# Reading side chains in a nanobody designed against a RusA family nuclease

The surface this nanobody covers is a stretch of helix, together with a nearby strand and loops, on a RusA family crossover junction endodeoxyribonuclease. Every structure here is computed, and each shift in binding reflects a model's assessment of the interface rather than a measurement.

Target sequence: MIEFTIPLRPVTKKNHQQIRVNGKTGKRYIAQSEAYREYEQQCELLIPAEYKQRIDRPVNVKAVYYMPQARRVDLTNLNSALHDVLVKAEVLKDDSSLSPRIVVGTDGSRVEVDRDNPRTEVEITEAGE

Starting nanobody: EVQLAESGGGLVEPGGSLRLSCAASGRTFSDLTVGWGRQAPGKQRELVATIDSSGYTKYVDSVKGRFTISRDNAKNTVYLQMNSLKPEDTAVYYCNALVKRRGGPPTISWGQGTQVTVSS

A model of the two together, with the target as the first chain:
Amino acid sequence: MIEFTIPLRPVTKKNHQQIRVNGKTGKRYIAQSEAYREYEQQCELLIPAEYKQRIDRPVNVKAVYYMPQARRVDLTNLNSALHDVLVKAEVLKDDSSLSPRIVVGTDGSRVEVDRDNPRTEVEITEAGE
Amino acid sequence: EVQLAESGGGLVEPGGSLRLSCAASGRTFSDLTVGWGRQAPGKQRELVATIDSSGYTKYVDSVKGRFTISRDNAKNTVYLQMNSLKPEDTAVYYCNALVKRRGGPPTISWGQGTQVTVSS
């Protein structure tokens, strides 16, 4: 069992619809993709080195997301972003499309509100017997 | 509880160096993961470097090779040596500690900050 906290505001991963191109300058505005990339780097700094195990066995990933505001947030989008972070940070082994699924459950995952201490509490347990 | 006090900020020309210090009190320093963050004007505060209780260091890409974090557990102090400074490094620099608590989530404690300005 691995248990740790990411003391950062939870971030969702937004797809292609956030990319805008200014017609006059040609500059793309991909601020949300950049915000996710920054979140990913920050998580890499915060996840203890002892948890960088590249787990290659099925796991349940319980995540409690403490948001700074009571807004609607899609739990599935939060989970997707976190799972990608866990792979990038080498907690879980790459990769989804070419290998067996590693995250087989998200039991216990939920969204909460904590204005003063936004964070993600993560608990990774082996699935199955 | 941990209290953090930063020092060493100032005005420096591009390409110059500064060494930041952060004194910690109120808890056993050697057990903490400590680090440095910064907040540039108009931007969110970001972590730039961390060092854990075993001395393992991590850096964001933008400072790798230029900044070095270190700790002195006998003095309860964490340092940030900043070399080859760029105008983009201008920010308030904050010391931080990740405080792990039994029965509750760990939190980040921040210092009050020290200004670093890189300009001609």

Numbering runs sequentially along each chain, not by an antibody scheme. Every change is to the binder, and each mutant is built on and compared with the incumbent, the best design so far. The starting design has no reliably predicted placement on the target.

## p.Thr33Leu

Is this binder improved by p.Thr33Leu? It appears so: predicted binding rises greatly. The binder now settles into a defined position, with its Leu33, in CDR1, resting against the target's Leu46. Threonine is short and partly polar, while leucine reaches farther and is nonpolar, so the gain plausibly comes from burying two greasy side chains together. This mutant becomes the incumbent.

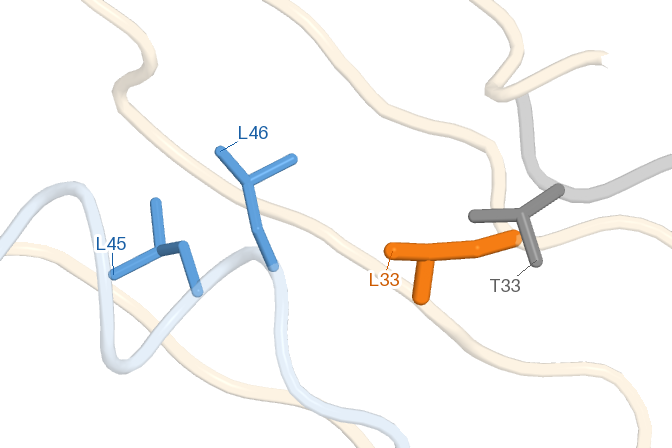
The p.Thr33Leu change beside target Leu45 and Leu46, with the old side chain gray, the new one orange and target residues blue. Dashes in these pictures mark polar contacts in a single prediction; the text follows the consensus of the predictions, so the two can differ.

## p.Ser54Tyr and p.Lys100Phe

Does the mutant with p.Ser54Tyr and p.Lys100Phe retain, exceed or fall short of the incumbent's binding? It is predicted to fall far short. The binder's Ser54, in CDR2, only grazes target Ala49, and its Lys100, in CDR3, has no consistent partner. With aromatic rings at both positions, the model cannot place the binder reliably. Either change could be responsible, and neither is kept.

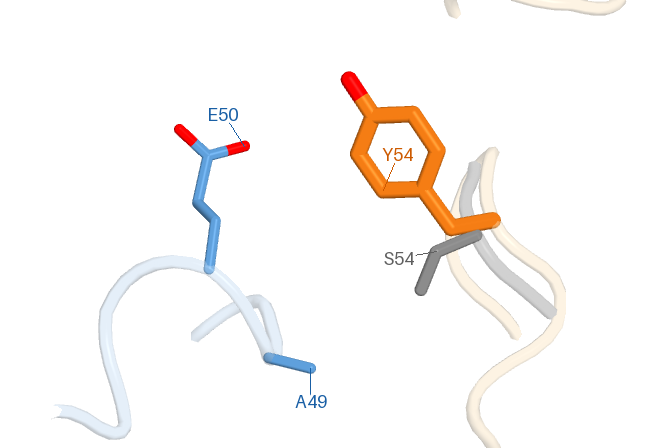
The p.Ser54Tyr change near target Ala49 and Glu50, with the mutant laid onto the earlier design's pose.

## p.Asp52Val

What happens to binding if p.Asp52Val is introduced? Predicted binding decreases sharply. The binder's Asp52, in CDR2, hydrogen-bonds to the backbone of target Ala49. Valine's side chain cannot make such a bond, and the mutant has no dependable pose, which suggests that this polar contact is an anchor. Asp52 stays.

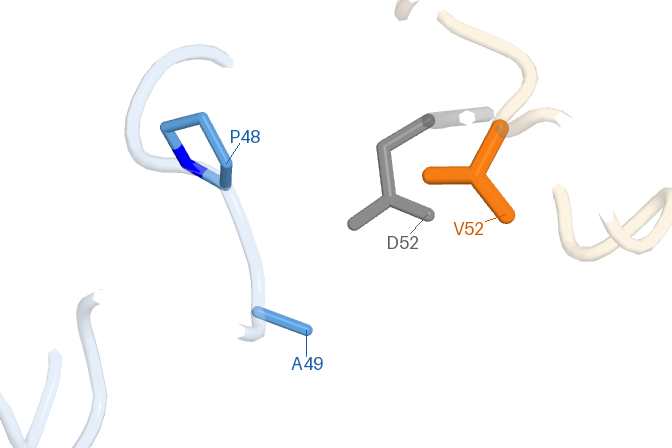
The p.Asp52Val change beside target Pro48 and Ala49.

## p.Leu98Ile

How does p.Leu98Ile change affinity for the target? The prediction is that it lowers it. In CDR3, Leu98 lies against target Pro7, whereas Ile98 meets target Leu46 instead. The binder's Ile108 loses its own contact with Leu46, and its Lys58 loses a salt bridge to target Glu44. Isoleucine branches closer to the backbone, which may disturb the local fit. The incumbent stands.

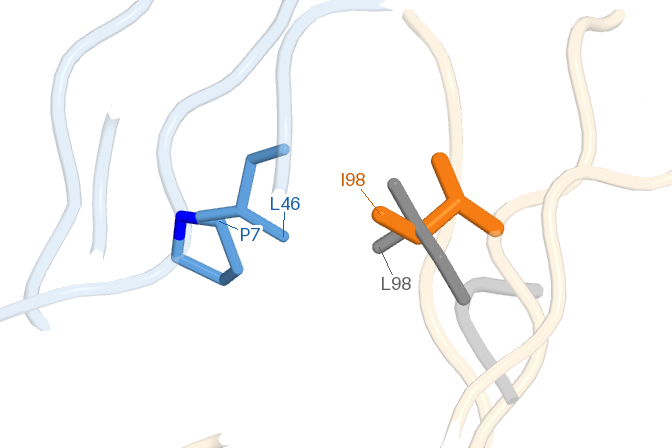
The p.Leu98Ile change with target Pro7 and Leu46.

## p.Leu98Val and p.Lys100Leu

Do p.Leu98Val and p.Lys100Leu improve the binder? It appears not; modelled binding worsens greatly. The binder's Leu98 touches target Pro7 and its Lys100 has no lasting contact, but the mutant lacks any trustworthy placement. Valine may be too short for Pro7, though the loss of lysine could also matter. Both changes are dropped.

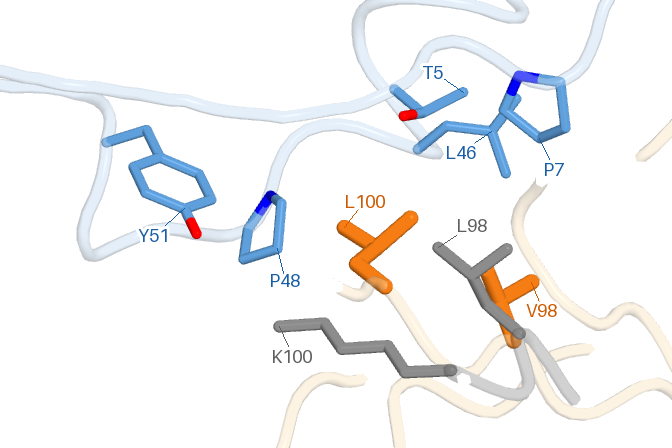
The p.Leu98Val and p.Lys100Leu changes near target Thr5, Pro7, Leu46, Pro48 and Tyr51.

## p.Pro106Tyr

Does p.Pro106Tyr match, beat or trail the incumbent? It trails in predicted binding. Like the proline, Tyr106 in CDR3 leans on target Thr5, and it adds a backbone hydrogen bond there. Yet binder Ile108 leaves target Leu46, and the salt bridge from binder Lys58 to target Glu44 breaks. The new bond seems not to repay those losses, so proline remains.

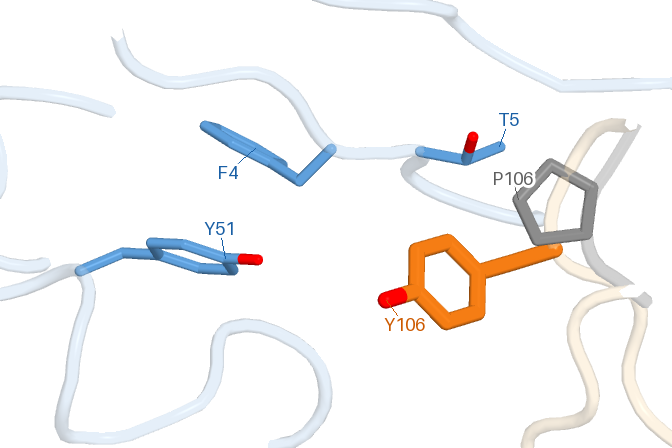
The p.Pro106Tyr change near target Phe4, Thr5 and Tyr51.

## p.Leu33Phe and p.Thr107Asp

What becomes of binding with p.Leu33Phe and p.Thr107Asp? It is computed to decrease steeply. The incumbent's Leu33 sits against target Leu46, and its Thr107, in CDR3, just brushes target Asn117; the mutant cannot be positioned with confidence. A ring might crowd Leu46, or the new charge might be unwelcome, but the pair cannot tell us which. Neither is kept.

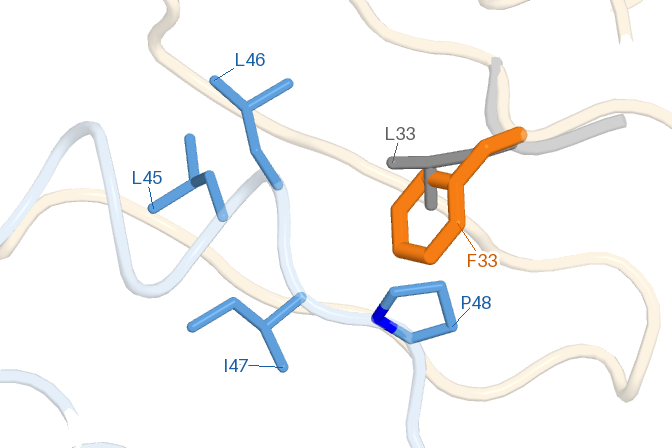
The p.Leu33Phe change near target Leu45, Leu46, Ile47 and Pro48, with the mutant laid onto the earlier design's pose.

## p.Ile108Phe

How does p.Ile108Phe affect affinity? It is expected to lower it greatly. The binder's Ile108, in CDR3, nestles against target Pro7 and Leu46, and with phenylalanine no convincing pose emerges. Both residues are hydrophobic, so the likely problem is the bulk and rigidity of the ring. The change is discarded.

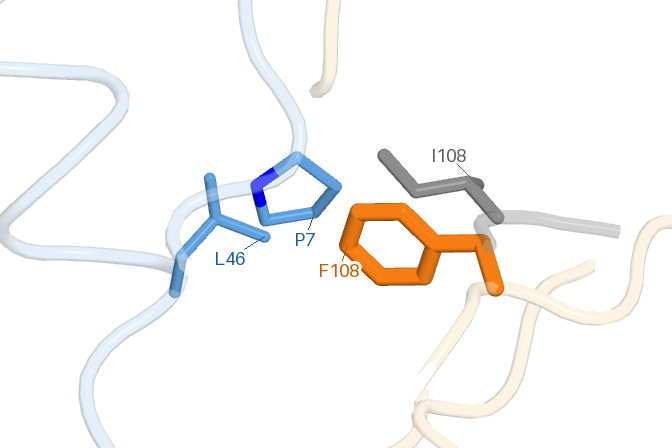
The p.Ile108Phe change beside target Pro7 and Leu46.

## p.Leu98Met

Is p.Leu98Met an improvement? It appears so; predicted binding strengthens. Leucine at binder position 98 reaches target Pro7, and isoleucine reaches target Leu46, but methionine touches both. Its long, flexible, unbranched chain probably adapts better to the space between them. This mutant is the new incumbent.

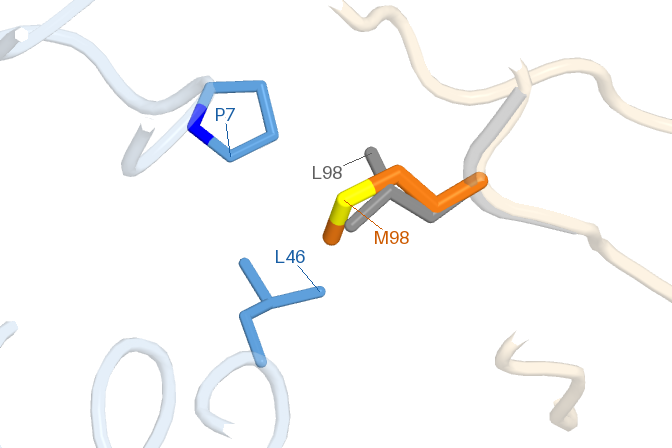
The p.Leu98Met change with target Pro7 and Leu46.

## p.Pro106His

Does p.Pro106His retain, exceed or fall short of the incumbent's binding? It falls short in the model. The binder's Pro106 rests on target Thr5, which histidine hardly reaches, and binder Ile108 again loses target Leu46. Since tyrosine causes that same loss, proline's constrained backbone may help hold CDR3 in place. Pro106 stays.

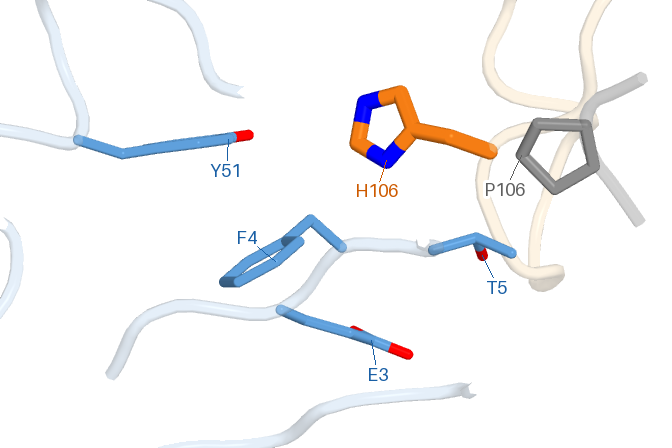
The p.Pro106His change near target Glu3, Phe4, Thr5 and Tyr51.

## p.Tyr56Gln

If p.Tyr56Gln is introduced, what happens to binding? Predicted binding drops a long way. Tyr56, in CDR2, lies across target Ala49 and Lys52, while glutamine only skims Ala49, and the binder shifts. Its Leu47 leaves target Leu45. Its Lys58 gains hydrogen bonds to the target backbone but loses the salt bridge to target Glu44 and nears the like-charged target Lys52. The ring seems to steady the whole arrangement, and it is retained.

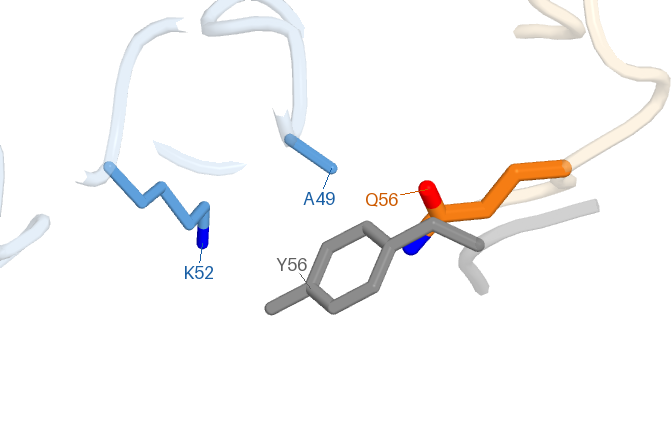
The p.Tyr56Gln change beside target Ala49 and Lys52.

## p.Tyr56Trp

What does p.Tyr56Trp do to affinity? It probably lowers it, according to the model. Tryptophan keeps tyrosine's contacts with target Ala49 and Lys52, but the binder's framework Asp61 comes away from target Gln41. The larger ring may fit less exactly, although the local contacts do not explain the decline. The incumbent holds.

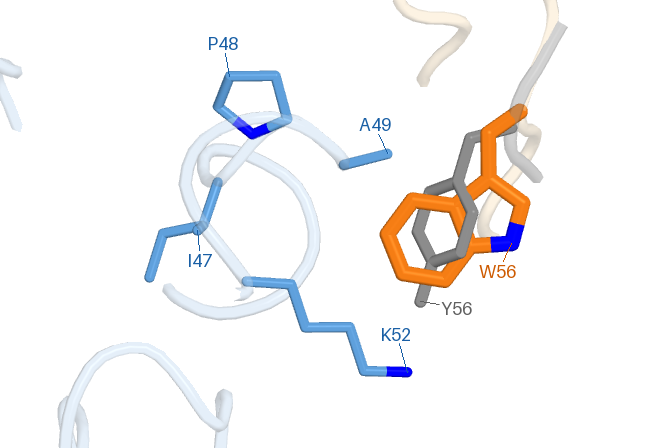
The p.Tyr56Trp change near target Ile47, Pro48, Ala49 and Lys52.

## p.Thr50Ser and p.Asp52Glu

Is the binder improved by p.Thr50Ser with p.Asp52Glu? It appears not; predicted binding worsens. Both CDR2 positions keep their partners: Ser50 touches target Leu45 and hydrogen-bonds to its backbone, while Glu52 touches target Pro48 and bonds to the backbone of Ala49.

The pose moves, however. The binder gains contacts with target Leu8, Arg9 and Gln41, but its Leu47 leaves target Leu45, its Tyr56 leaves target Lys52, and its Lys58 loses the salt bridge. Keeping the same bonds with differently sized side chains may displace the binder. Neither change can be singled out, and both are dropped.

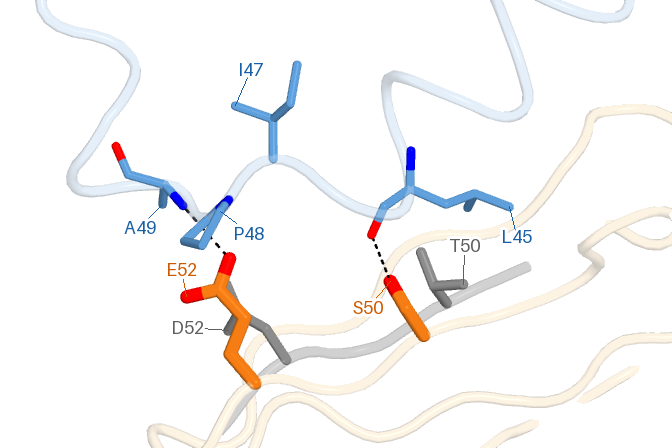
The p.Thr50Ser and p.Asp52Glu changes near target Leu45, Ile47, Pro48 and Ala49.

## p.Tyr56Val

Does p.Tyr56Val equal, surpass or trail the incumbent? Its computed binding trails by a wide margin. Valine at binder position 56 loses target Lys52 and scarcely meets Ala49. The pose shifts, with binder Leu47 and Lys58 leaving target Leu45 and Glu44, respectively, while binder Arg101 gains a salt bridge to target Glu121. A small hydrophobic group apparently cannot replace the broad ring, so tyrosine stays.

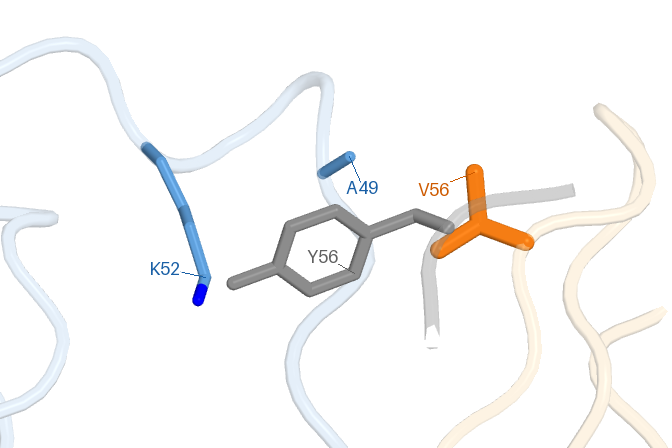
The p.Tyr56Val change beside target Ala49 and Lys52.

## p.Tyr56Lys

What happens to binding with p.Tyr56Lys? It is predicted to decrease greatly. Lysine makes only glancing contact with target Ala49 and none with Lys52. The binder moves, gaining polar contacts with target Glu3, Ile47 and Glu121, but its Asp52 loses the hydrogen bond to Ala49, and packing on target Glu44 and Leu45 suffers. Charge repulsion may contribute, but neutral glutamine and valine fare badly too, pointing to the missing ring. The change is not kept.

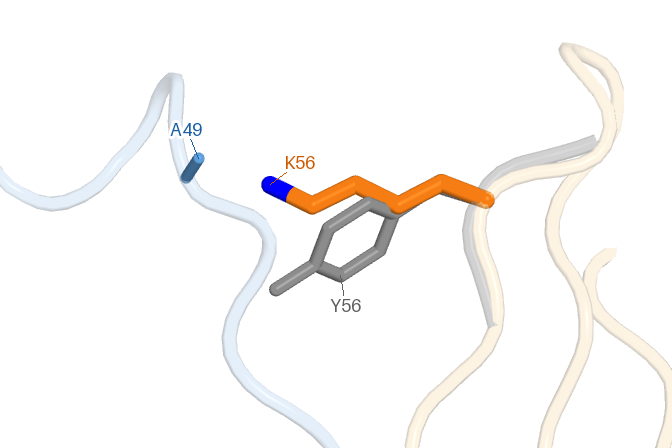
The p.Tyr56Lys change near target Ala49, with the old binder laid onto the new pose.

## p.Thr107Asn and p.Ile108Leu

How do p.Thr107Asn and p.Ile108Leu change affinity? The prediction is that they raise it. In CDR3, Asn107 keeps threonine's light touch on target Asn117 and also grazes target Pro7. Leu108 packs against target Pro7 and Leu46 as isoleucine does, while binder Met98 gives up Leu46. The loop may sit more comfortably, but the contacts show no clear cause, and neither change earns credit alone. Both are carried forward.

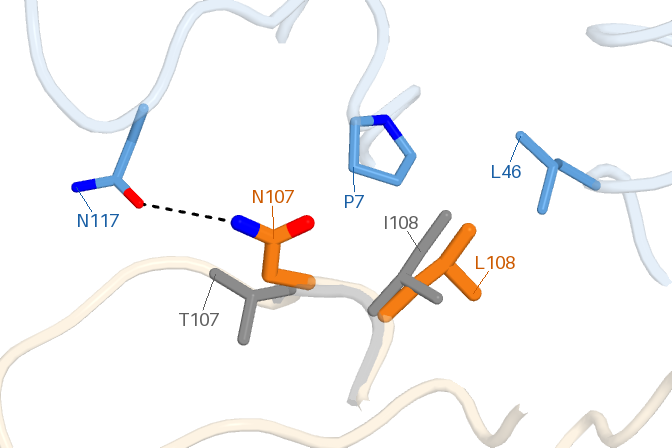
The p.Thr107Asn and p.Ile108Leu changes near target Pro7, Leu46 and Asn117.

## The resulting design

The best design overall carries p.Thr33Leu, p.Leu98Met, p.Thr107Asn and p.Ile108Leu. It has a confidently modelled interface and far better predicted binding than the start.

Final nanobody: EVQLAESGGGLVEPGGSLRLSCAASGRTFSDLLVGWGRQAPGKQRELVATIDSSGYTKYVDSVKGRFTISRDNAKNTVYLQMNSLKPEDTAVYYCNAMVKRRGGPPNLSWGQGTQVTVSS

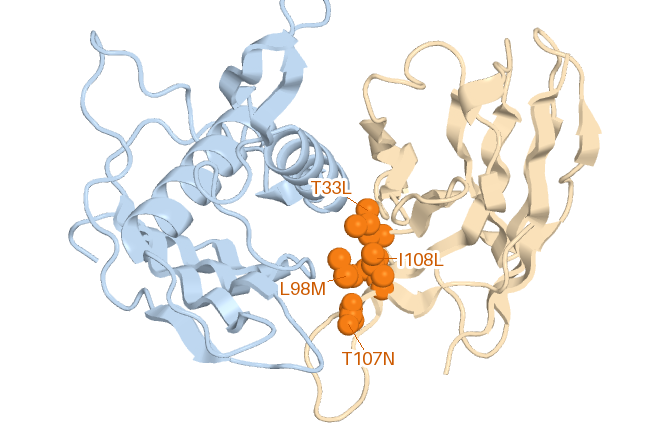
The whole final complex, with the target pale blue, the binder pale orange and side chains that differ from the start as orange spheres.

## What this target wants

The predictions favor aliphatic side chains around target Pro7 and Leu46: leucine at binder position 33, methionine at 98, and leucine at 108, tested together with asparagine at 107. They also favor keeping proline at 106.

In CDR2, they favor Thr50 and Asp52 hydrogen-bonding to the backbone of target Leu45 and Ala49, with Tyr56 covering target Ala49 and Lys52. Binder Lys58 and framework residues Leu47, Val60 and Asp61 complete the interface along the target helix from Gln41 to Leu46.

The predictions argue against phenylalanine at binder position 108, isoleucine at 98, valine at 52 and, above all among the replacements at 56, nonaromatic side chains. They also caution against gaining polar contacts at the expense of packing on the target's Leu45 and Leu46.